Designing a minibinder for a Nevskia PaaI family thioesterase

How does a small protein grip a surface made of both strand and helix? The edge of a strand offers backbone hydrogen bonds, while the helices beside it offer nonpolar patches mixed with polar and charged groups. Our target, a PaaI family thioesterase from Nevskia, asks a 67-residue binder to complement both at once.

Target sequence: MNPVFSMTADEQQHFFITRVPHNEALGMRVTHCSPGKLSFDLPYSAELVGNPVTGEMHEGTLTVLLDATAGSVVLTQLDDLRRTATLDLRLDFLRRAKAGADIHCDAWCLTITDHVATVRAIAHEGDSADPVAVATGSFAVFPPSTKPAAGAAT

Starting binder: MSAYRRLFEEHLKFVRSFAKEDGISDVTVSVEIEREGGRKRVRIKSEEHEYSKDFVTLAIFEAFLNH

Co-folded model of the target and the binder:
């Protein structure tokens, strides 16, 4: 059994967010975790605004959110905890995020082998049929490591 | 915008610290931002490396500093 599914919600928050400095700094929160599906929220914050005139969140933060969620969903399809790494991720921004809106990111692990996983992710403001951005890509899967983690696992 | 640059600089310090501590050389990452049909497209590619995730995040922060 993947240990992620034995965790409490607080333990999942620590595993995916708190111990990952950039995820924690952006204020991401885990909102769903099941085999092959993972969701993170990015609460709206004035500190994350890219254009102060419009109040829209910076697209760089949305890109980090999509990459983090997509890479982390791979871990829900493994029997043990492993490092993953982005190989190739393509994102399309379909519209600007609305000022004041929290962003919800849903990711799905489409396929996985011993070495590579493919993923799909969307970022939206509560209606998954009207996404702000969509992403598709692949992530490398590494063998389990006995070395203590020095950086983000996902 | 100031907060975004601060996040980039903090993450840069973090990555440099653990890369030095663990003897990890820089990981090659490219982030391309382009427009297609009035939409913004981002392409992220990274060499296959166990520790590339933090370098990818750093590259994303850097690529969007002026966008």
């Amino acid at each position: 059994m993947n240990p992620v599914f034995s965790m409490t919600a607080d333990e999942q928050q620590h595993f995916f967010i708190t111990r990952v400095p950039h995820n924690e700094a952006l204020g991401m929160r885990v909102t769903h975790c099941s085999p092959g599906k993972l969701s993170f929220d990015l609460p709206y914050s004035a500190e994350l605004v890219g254009n102060p005139v419009t109040g829209e969140m910076h697209e760089g933060t949305l890109t980090v959110l999509l990459d983090a969620t997509a890479g982390s969903v791979v871990l829900t399809q493994l029997d043990d905890l492993r490092r993953t790494a982005t190989l190739d991720l393509r994102l399309d921004f379909l519209r600007r995020a609305k000022a004041g809106a929290d962003i919800h990111c849903d990711a799905w692990c489409l396929t996985i082998t011993d070495h590579v996983a493919t993923v799909r992710a969307i970022a939206h403001e509560g209606d998954s049929a009207d996404p702000v951005a969509v992403a598709t890509g692949s992530f490398a899967v590494f063998p389990p490591s006995t070395k203590p983690a020095a950086g983000a696992a996902t | 915008m100031s907060a975004y640059r601060r996040l980039f600089e903090e993450h840069l310090k973090f990555v440099r610290s653990f890369a030095k501590e663990d003897g990890i050389s820089d990981v090659t990452v490219s982030v391309e931002i382009e427009r297609e049909g009035g939409r913004k497209r981002v392409r992220i590619k990274s060499e296959e490396h166990e520790y590339s995730k933090d370098f990818v995040t750093l590259a994303i922060f850097e690529a969007f500093l002026n966008h």

All structures and binding verdicts here are computed, and no experiment stands behind them. Each variant is made from, and compared with, the best design so far, which we call the reference.

1. Is Y4L/R39S/E50R good or bad for binding? The binder's Tyr4, in its first helix, rests against target His58 and Gly60; its strand residue Arg39 meets target Leu94; and its loop residue Glu50 meets target Arg83 and Phe142. Very bad, by prediction: the variant has no reliable docked position. Losing an aromatic ring could hurt, as could placing a positive charge near target Arg83, but the three mutations cannot be separated.

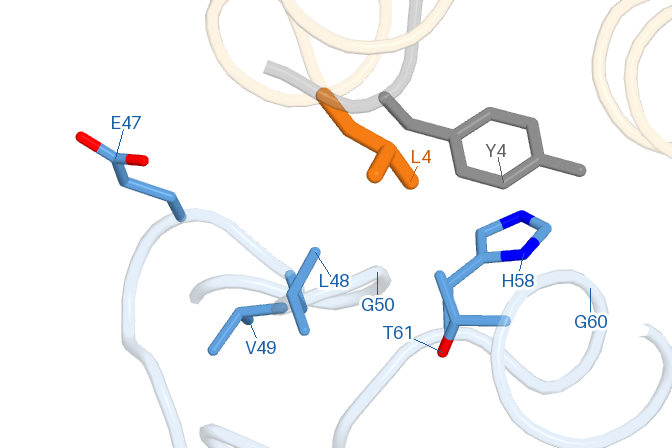
Y4L beside target Glu47, His58, Gly60 and Thr61, with the old side chain gray, the new one orange and target residues blue. Only one of the repeated predictions is pictured each time, with dashes for its possible hydrogen bonds; some don't hold up in repeat predictions, and the text doesn't count them.

2. Which is predicted to bind more strongly, F14D/R41A/I60A or the reference? In the binder, Phe14 of the first helix touches target Pro21 and Gly151, strand residue Arg41 lies along target Arg90 and pairs with Asp92, and Ile60 of the second helix contacts target Thr63, Val64 and Asp67. The reference is predicted to be far stronger, and the variant finds no settled placement. Removing two hydrophobic side chains and a salt bridge together may simply cost too much.

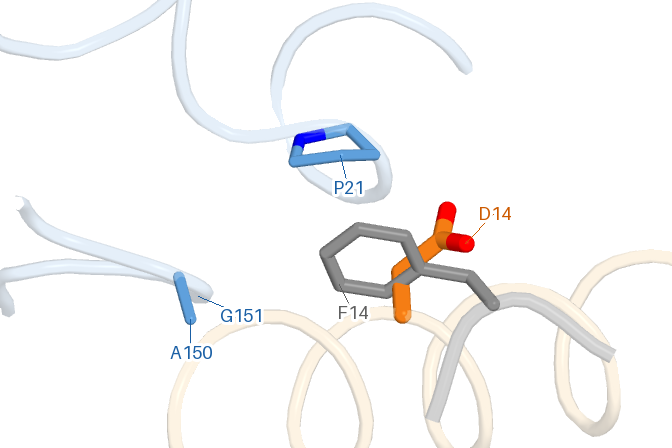
F14D, overlaid on the reference pose, near target Pro21, Ala150 and Gly151.

3. Could you say whether T57S is a favourable change? Thr57, in the binder's second helix, hydrogen-bonds to target His22 and nestles against both that residue and Val64. No, it is predicted to be unfavourable. Serine keeps the hydrogen bond but loses the Val64 contact, suggesting that threonine's methyl group fills useful space. Elsewhere, binder Arg6 loses its salt bridge to target Glu47, and binder Phe18 and Asp54 lose touch with target Gly151.

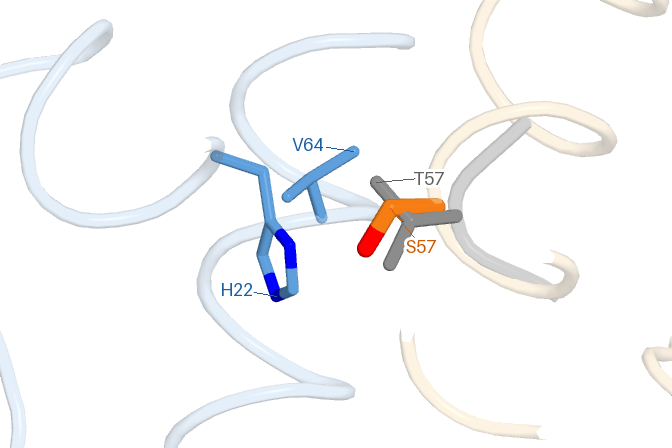
T57S beside target His22 and Val64.

4. Is F14T/I44W/Y51W good or bad for binding? Binder Phe14 contacts target Pro21 and Gly151, and loop residue Tyr51 leans on target Arg83. Ile44, in the binder's strand, meets target Leu89 through both backbone hydrogen bonding and its side chain. Very bad, the prediction says, with no dependable complex. Tryptophan may be too bulky for position 44, although either accompanying mutation could contribute.

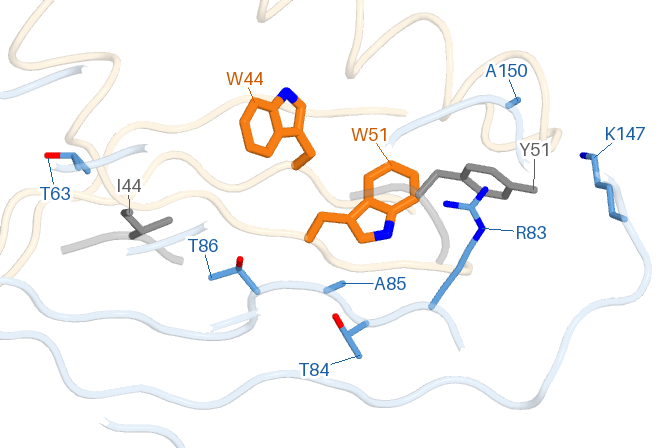
I44W and Y51W, overlaid on the reference pose, near target Thr63, Arg83, Thr84, Ala85 and Thr86.

5. How does V42H/K53S/I60K rank against the reference? Binder Val42 pairs its backbone with target Leu91 and sets its side chain against Leu91 and Phe93. In the binder's second helix, Lys53 reaches target Thr154, and Ile60 meets target Thr63, Val64 and Asp67. The reference is expected to bind far more strongly; the variant's placement is uncertain. Polar groups at 42 and 60 probably suit these close-packed sites poorly, even with target Asp67 nearby as a possible partner for lysine.

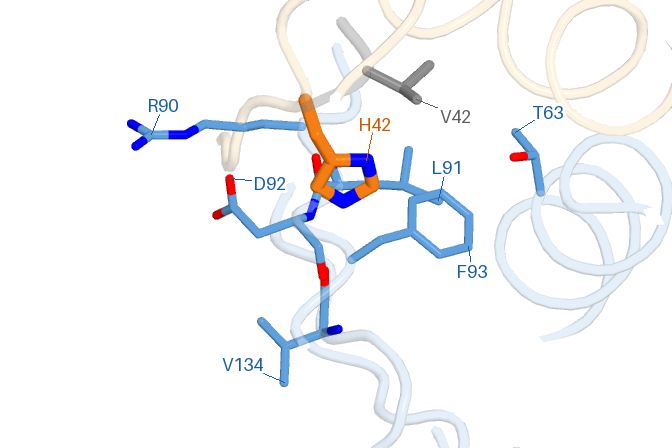
V42H, overlaid on the reference pose, near target Thr63, Leu91 and Phe93.

6. Would you call F14W/I44P/F61K favourable? Binder Phe14 touches target Pro21 and Gly151, Ile44 pairs with target Leu89, and Phe61 of the second helix covers target Val64. No, it is predicted to be strongly unfavourable, and no convincing binding mode emerges. Proline has no amide hydrogen to donate for strand pairing, and lysine brings charge to a nonpolar contact. Both are plausible causes, but neither is tested alone.

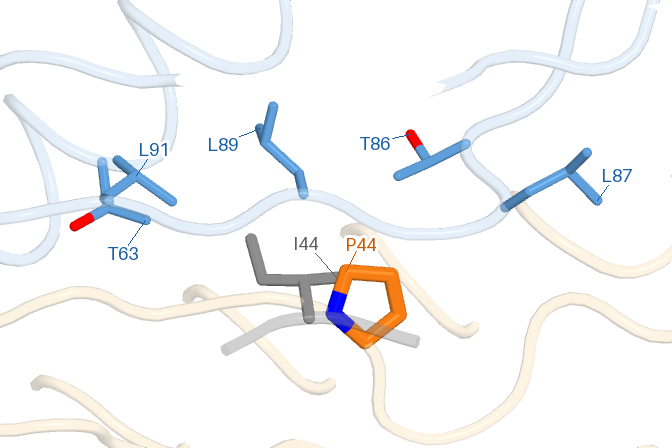
I44P, overlaid on the reference pose, near target Thr63, Leu87, Leu89 and Leu91.

7. Is S46T good or bad for binding? Ser46, toward the end of the binder's pairing strand, makes a backbone hydrogen bond with target Leu87. Bad, according to the prediction. The hydrogen bond survives, so the contacts do not explain the loss. Threonine usually suits strands, but perhaps its extra methyl group is awkward here.

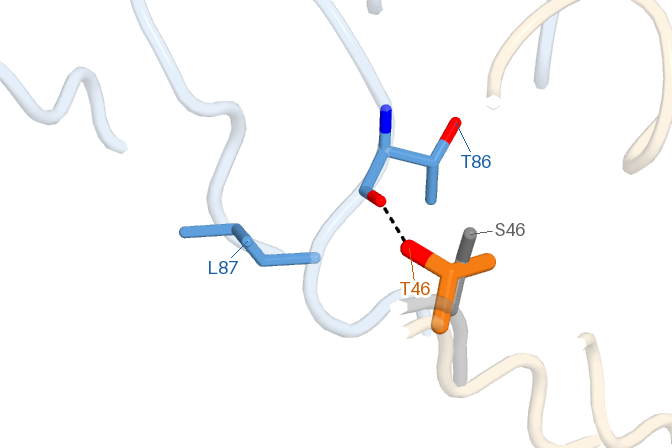
S46T beside target Thr86 and Leu87.

8. Which would you expect to be the stronger binder, E50V or the reference? The binder's loop residue Glu50 lies against target Arg83 and Phe142. The reference is predicted to be stronger. Valine leaves Arg83 and only grazes target Ala85 and Phe142. Three other contacts also disappear: binder Phe18 with target Gly151, binder Lys45 with target Asp88, and binder Glu48 with target Ala140. The short, branched side chain may seat this loop less well.

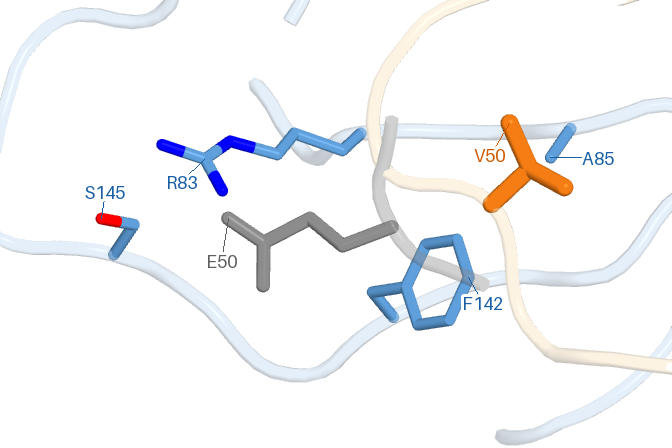
E50V among target Arg83, Ala85, Phe142 and Ser145.

9. Is M1S a favourable change? Met1, at the binder's amino terminus, just brushes target Val49. Yes, it is predicted to be favourable. Serine forms a hydrogen bond to the backbone of Val49, and a small polar residue plausibly serves this edge of the site better than a long, loosely placed methionine. M1S joins the reference.

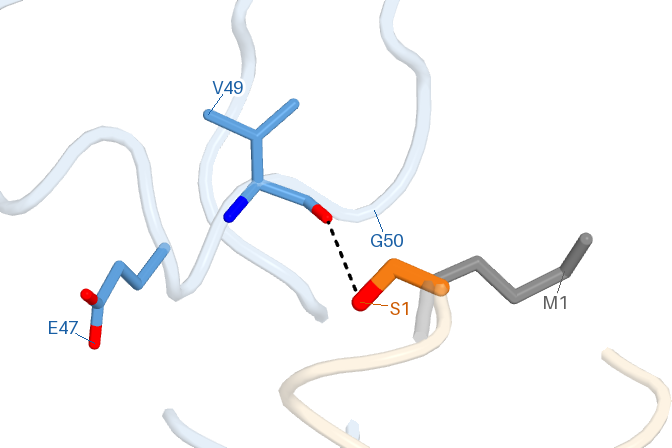
M1S beside target Glu47, Val49 and Gly50.

10. Is F18M/I44H/K53H good or bad for binding? In this reference, Phe18 of the binder's first helix touches target Ala150, Ile44 pairs with target Leu89, and Lys53 has only glancing contact with target Thr84 and Ala152. Very bad, by prediction, with no trustworthy docking. A polar ring in place of Ile44 is a reasonable suspect, though the other two mutations are not cleared.

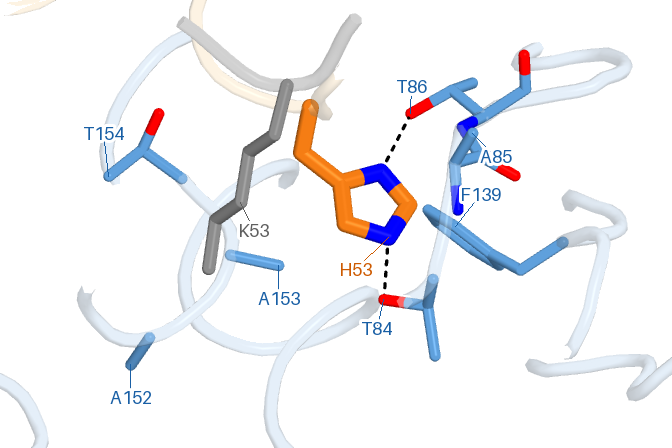
K53H near target Thr84, Thr86, Ala152 and Thr154.

11. How does I44L rank against the reference? Binder Ile44 joins target Leu89 by backbone and side chain, and leucine is its isomer. The reference is predicted to bind far more strongly, and the variant cannot be placed with confidence. Hydrophobicity and size are evidently insufficient. Isoleucine branches at the beta carbon, which favours strand geometry and may give the particular shape needed here. That would also fit the results with tryptophan, proline and histidine.

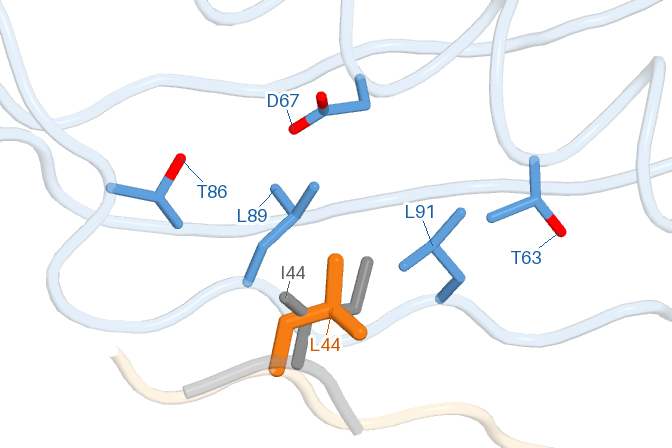
I44L among target Thr63, Asp67, Thr86, Leu89 and Leu91.

12. Would you expect V56M to be favourable? Val56, in the binder's second helix, sits against target Thr86. No, it is predicted to be strongly unfavourable. Methionine still touches Thr86, but its neighbours shift: binder Ile60 trades target Asp67 for target Gly60, binder Ile44 gains target Leu91, and binder Asp54 loses target Gly151. The longer side chain may be nudging the helix out of its preferred seat.

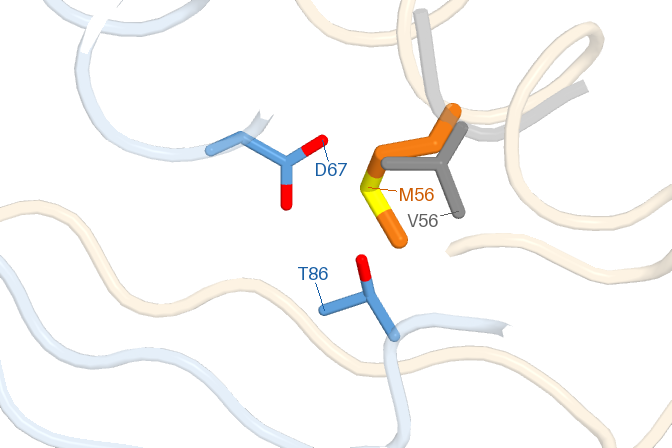
V56M beside target Asp67 and Thr86.

13. Is R43H/I44Q/E50V good or bad for binding? The binder's strand residue Arg43 forms a salt bridge with target Asp88 while lying close to the like charge of target Arg90. Binder Ile44 meets target Leu89, and binder Glu50 meets target Arg83 and Phe142. Very bad, the prediction says, leaving no well-defined complex. E50V is already a predicted loss alone, and glutamine probably adds to it by lacking both the shape and the nonpolar character of Ile44.

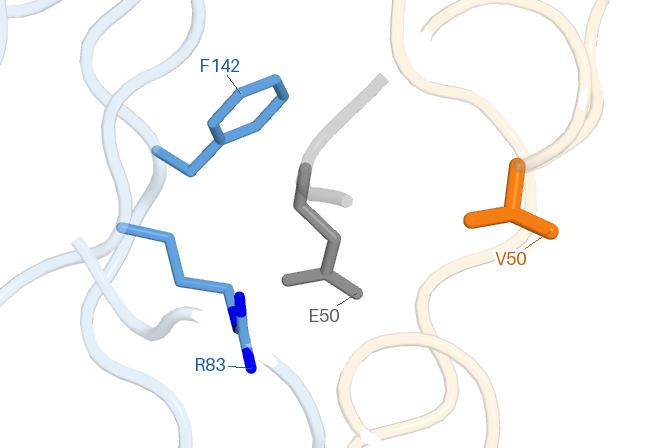
E50V, overlaid on the reference pose, near target Arg83 and Phe142.

14. Which is expected to bind more strongly, F14R or the reference? Phe14, in the binder's first helix, contacts target Pro21 and Gly151. The variant is predicted to be stronger. Arginine keeps the Pro21 contact, while target Gly151 loses touch with both this position and binder Asp54. No new salt bridge appears, so the contacts leave the gain unexplained. The earlier variants at position 14 all carry other mutations and never established a need for phenylalanine. F14R is carried forward.

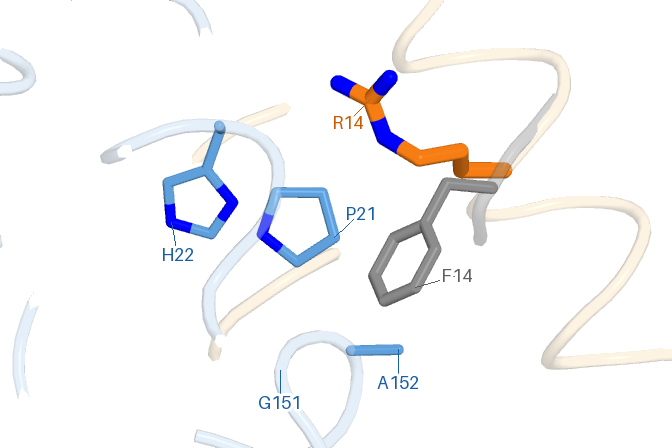
F14R near target Pro21, His22, Gly151 and Ala152.

15. Could you say whether S1T is favourable? Binder Ser1 hydrogen-bonds to the backbone of target Val49. No, it is predicted to be unfavourable. Threonine rests against target Gly50 and the hydrogen bond is gone. Its methyl group may steer the terminus away from the geometry that serine can reach.

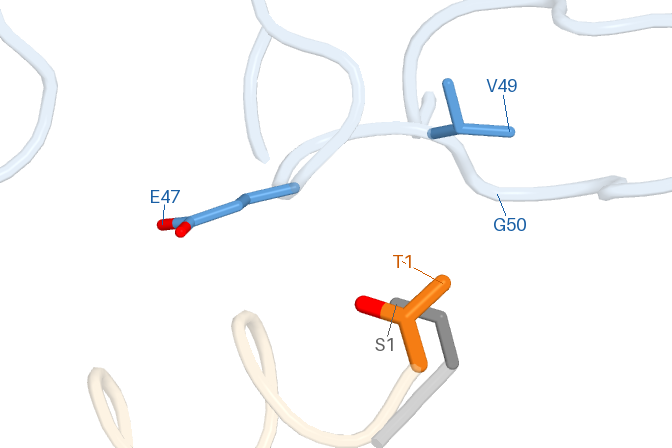
S1T beside target Glu47, Val49 and Gly50.

16. Is K40A good or bad for binding? The binder's strand residue Lys40 forms a salt bridge with target Glu59, and both touches target Phe93 and pairs with its backbone. Neither good nor bad, by prediction. Alanine keeps both interactions with Phe93, and binder Arg35 takes over the salt bridge, which may compensate. Binder Leu7 gains target Leu26 and binder Phe61 gains target His22, while binder Ser1 loses its hydrogen bond. The reference keeps Lys40.

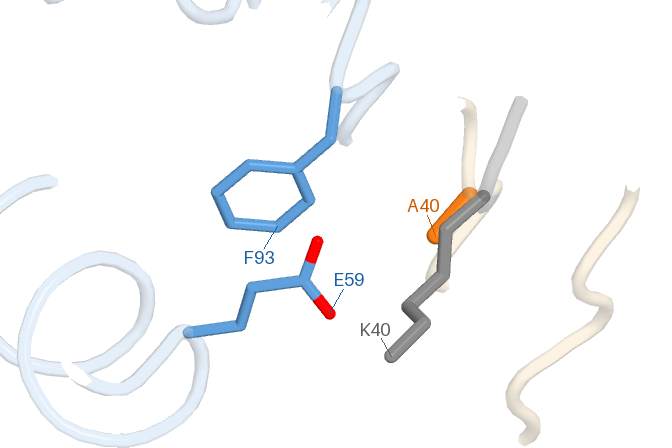
K40A beside target Glu59 and Phe93.

17. How does A3G/D22L/E50P rank against the reference? In the binder's first helix, Ala3 touches target Glu47 and Asp22 has no steady contact with the target; in its loop, Glu50 meets target Arg83 and Phe142. The variant is predicted to bind more strongly. Gly3 only skims Glu47, Leu22 still has no steady partner, and Pro50 keeps Phe142 without Arg83. Binder Leu7 also gains target Ala25. Proline may hold the loop in a useful shape that valine does not, but no mutation can claim the credit alone. All three enter the reference.

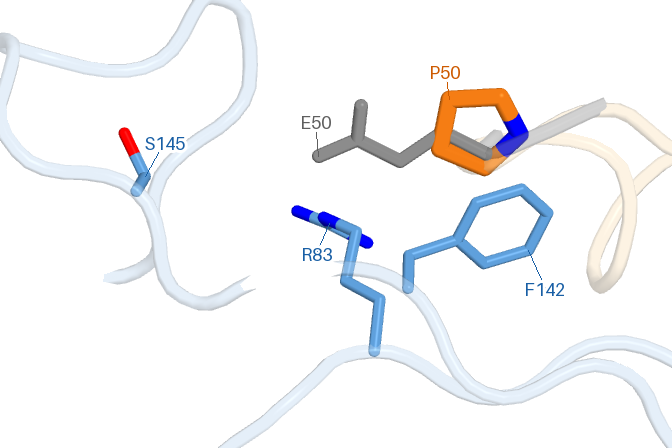
E50P near target Arg83, Phe142 and Ser145.

18. Is R43H a favourable change? Binder Arg43 lies across target Asp88 and Arg90, attracted by the first and close to the like charge of the second. It is predicted to be neutral. Histidine hydrogen-bonds to Asp88 and still touches Arg90, and the backbone of binder His67 gains a hydrogen bond to target His58. Giving up a salt bridge may be balanced by relieving repulsion. The reference keeps Arg43.

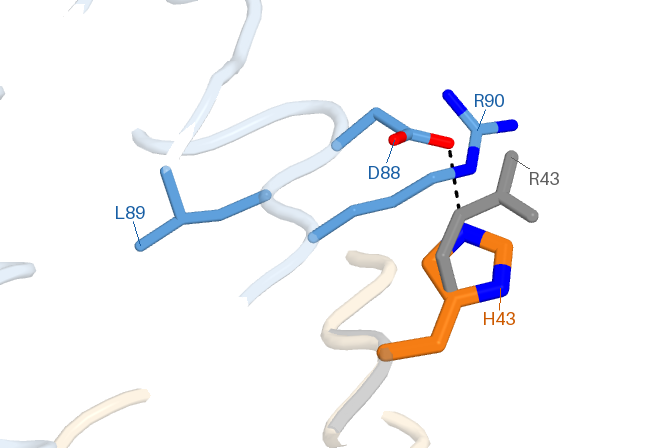
R43H beside target Asp88, Leu89 and Arg90.

The best design overall is variant 17, which carries M1S/A3G/F14R/D22L/E50P. It is predicted to bind far better than the starting design, with a confidently modelled interface.

Final binder: SSGYRRLFEEHLKRVRSFAKELGISDVTVSVEIEREGGRKRVRIKSEEHPYSKDFVTLAIFEAFLNH

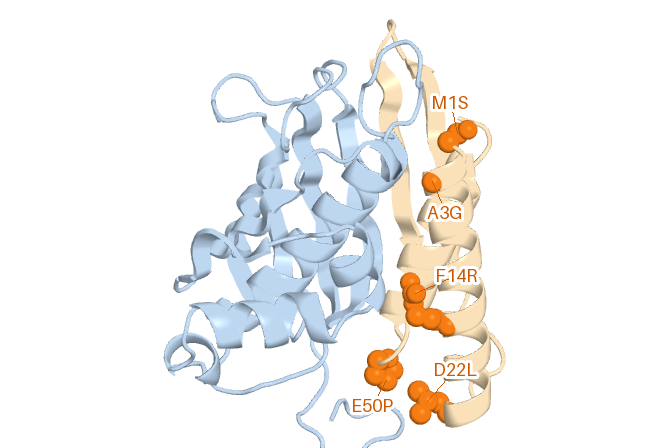
The whole final complex, with the target pale blue, the binder pale orange and the side chains that differ from the start as orange spheres.

So what does this target want? The predictions favour a binder strand whose residues 40, 42, 44 and 46 pair with the backbone of target Phe93, Leu91, Leu89 and Leu87. Along it they favour isoleucine at 44 and serine over threonine at 46, and the best design keeps nonpolar Val42. Positions 40 and 43 are more forgiving, accepting alanine and histidine respectively.

In the binder's second helix, they favour compact Val56 against target Thr86, and Thr57 for both its hydrogen bond to target His22 and its contact with Val64. Binder Ile60, Phe61 and Phe64 lay hydrophobic side chains over the target helix around Thr63 and Val64, while binder Tyr4 covers target His58 and Gly60, though none of these is tested singly.

The predicted gains come around this core: arginine at 14 beside target Pro21, the combination of Gly3, Leu22 and Pro50, and serine at 1, although its hydrogen bond is not among the final design's steady contacts. The predictions argue against replacing Ile44, even with leucine, and against methionine at 56, valine at 50 or threonine at 1. At this site, a single methyl group added, removed or moved can weaken predicted binding.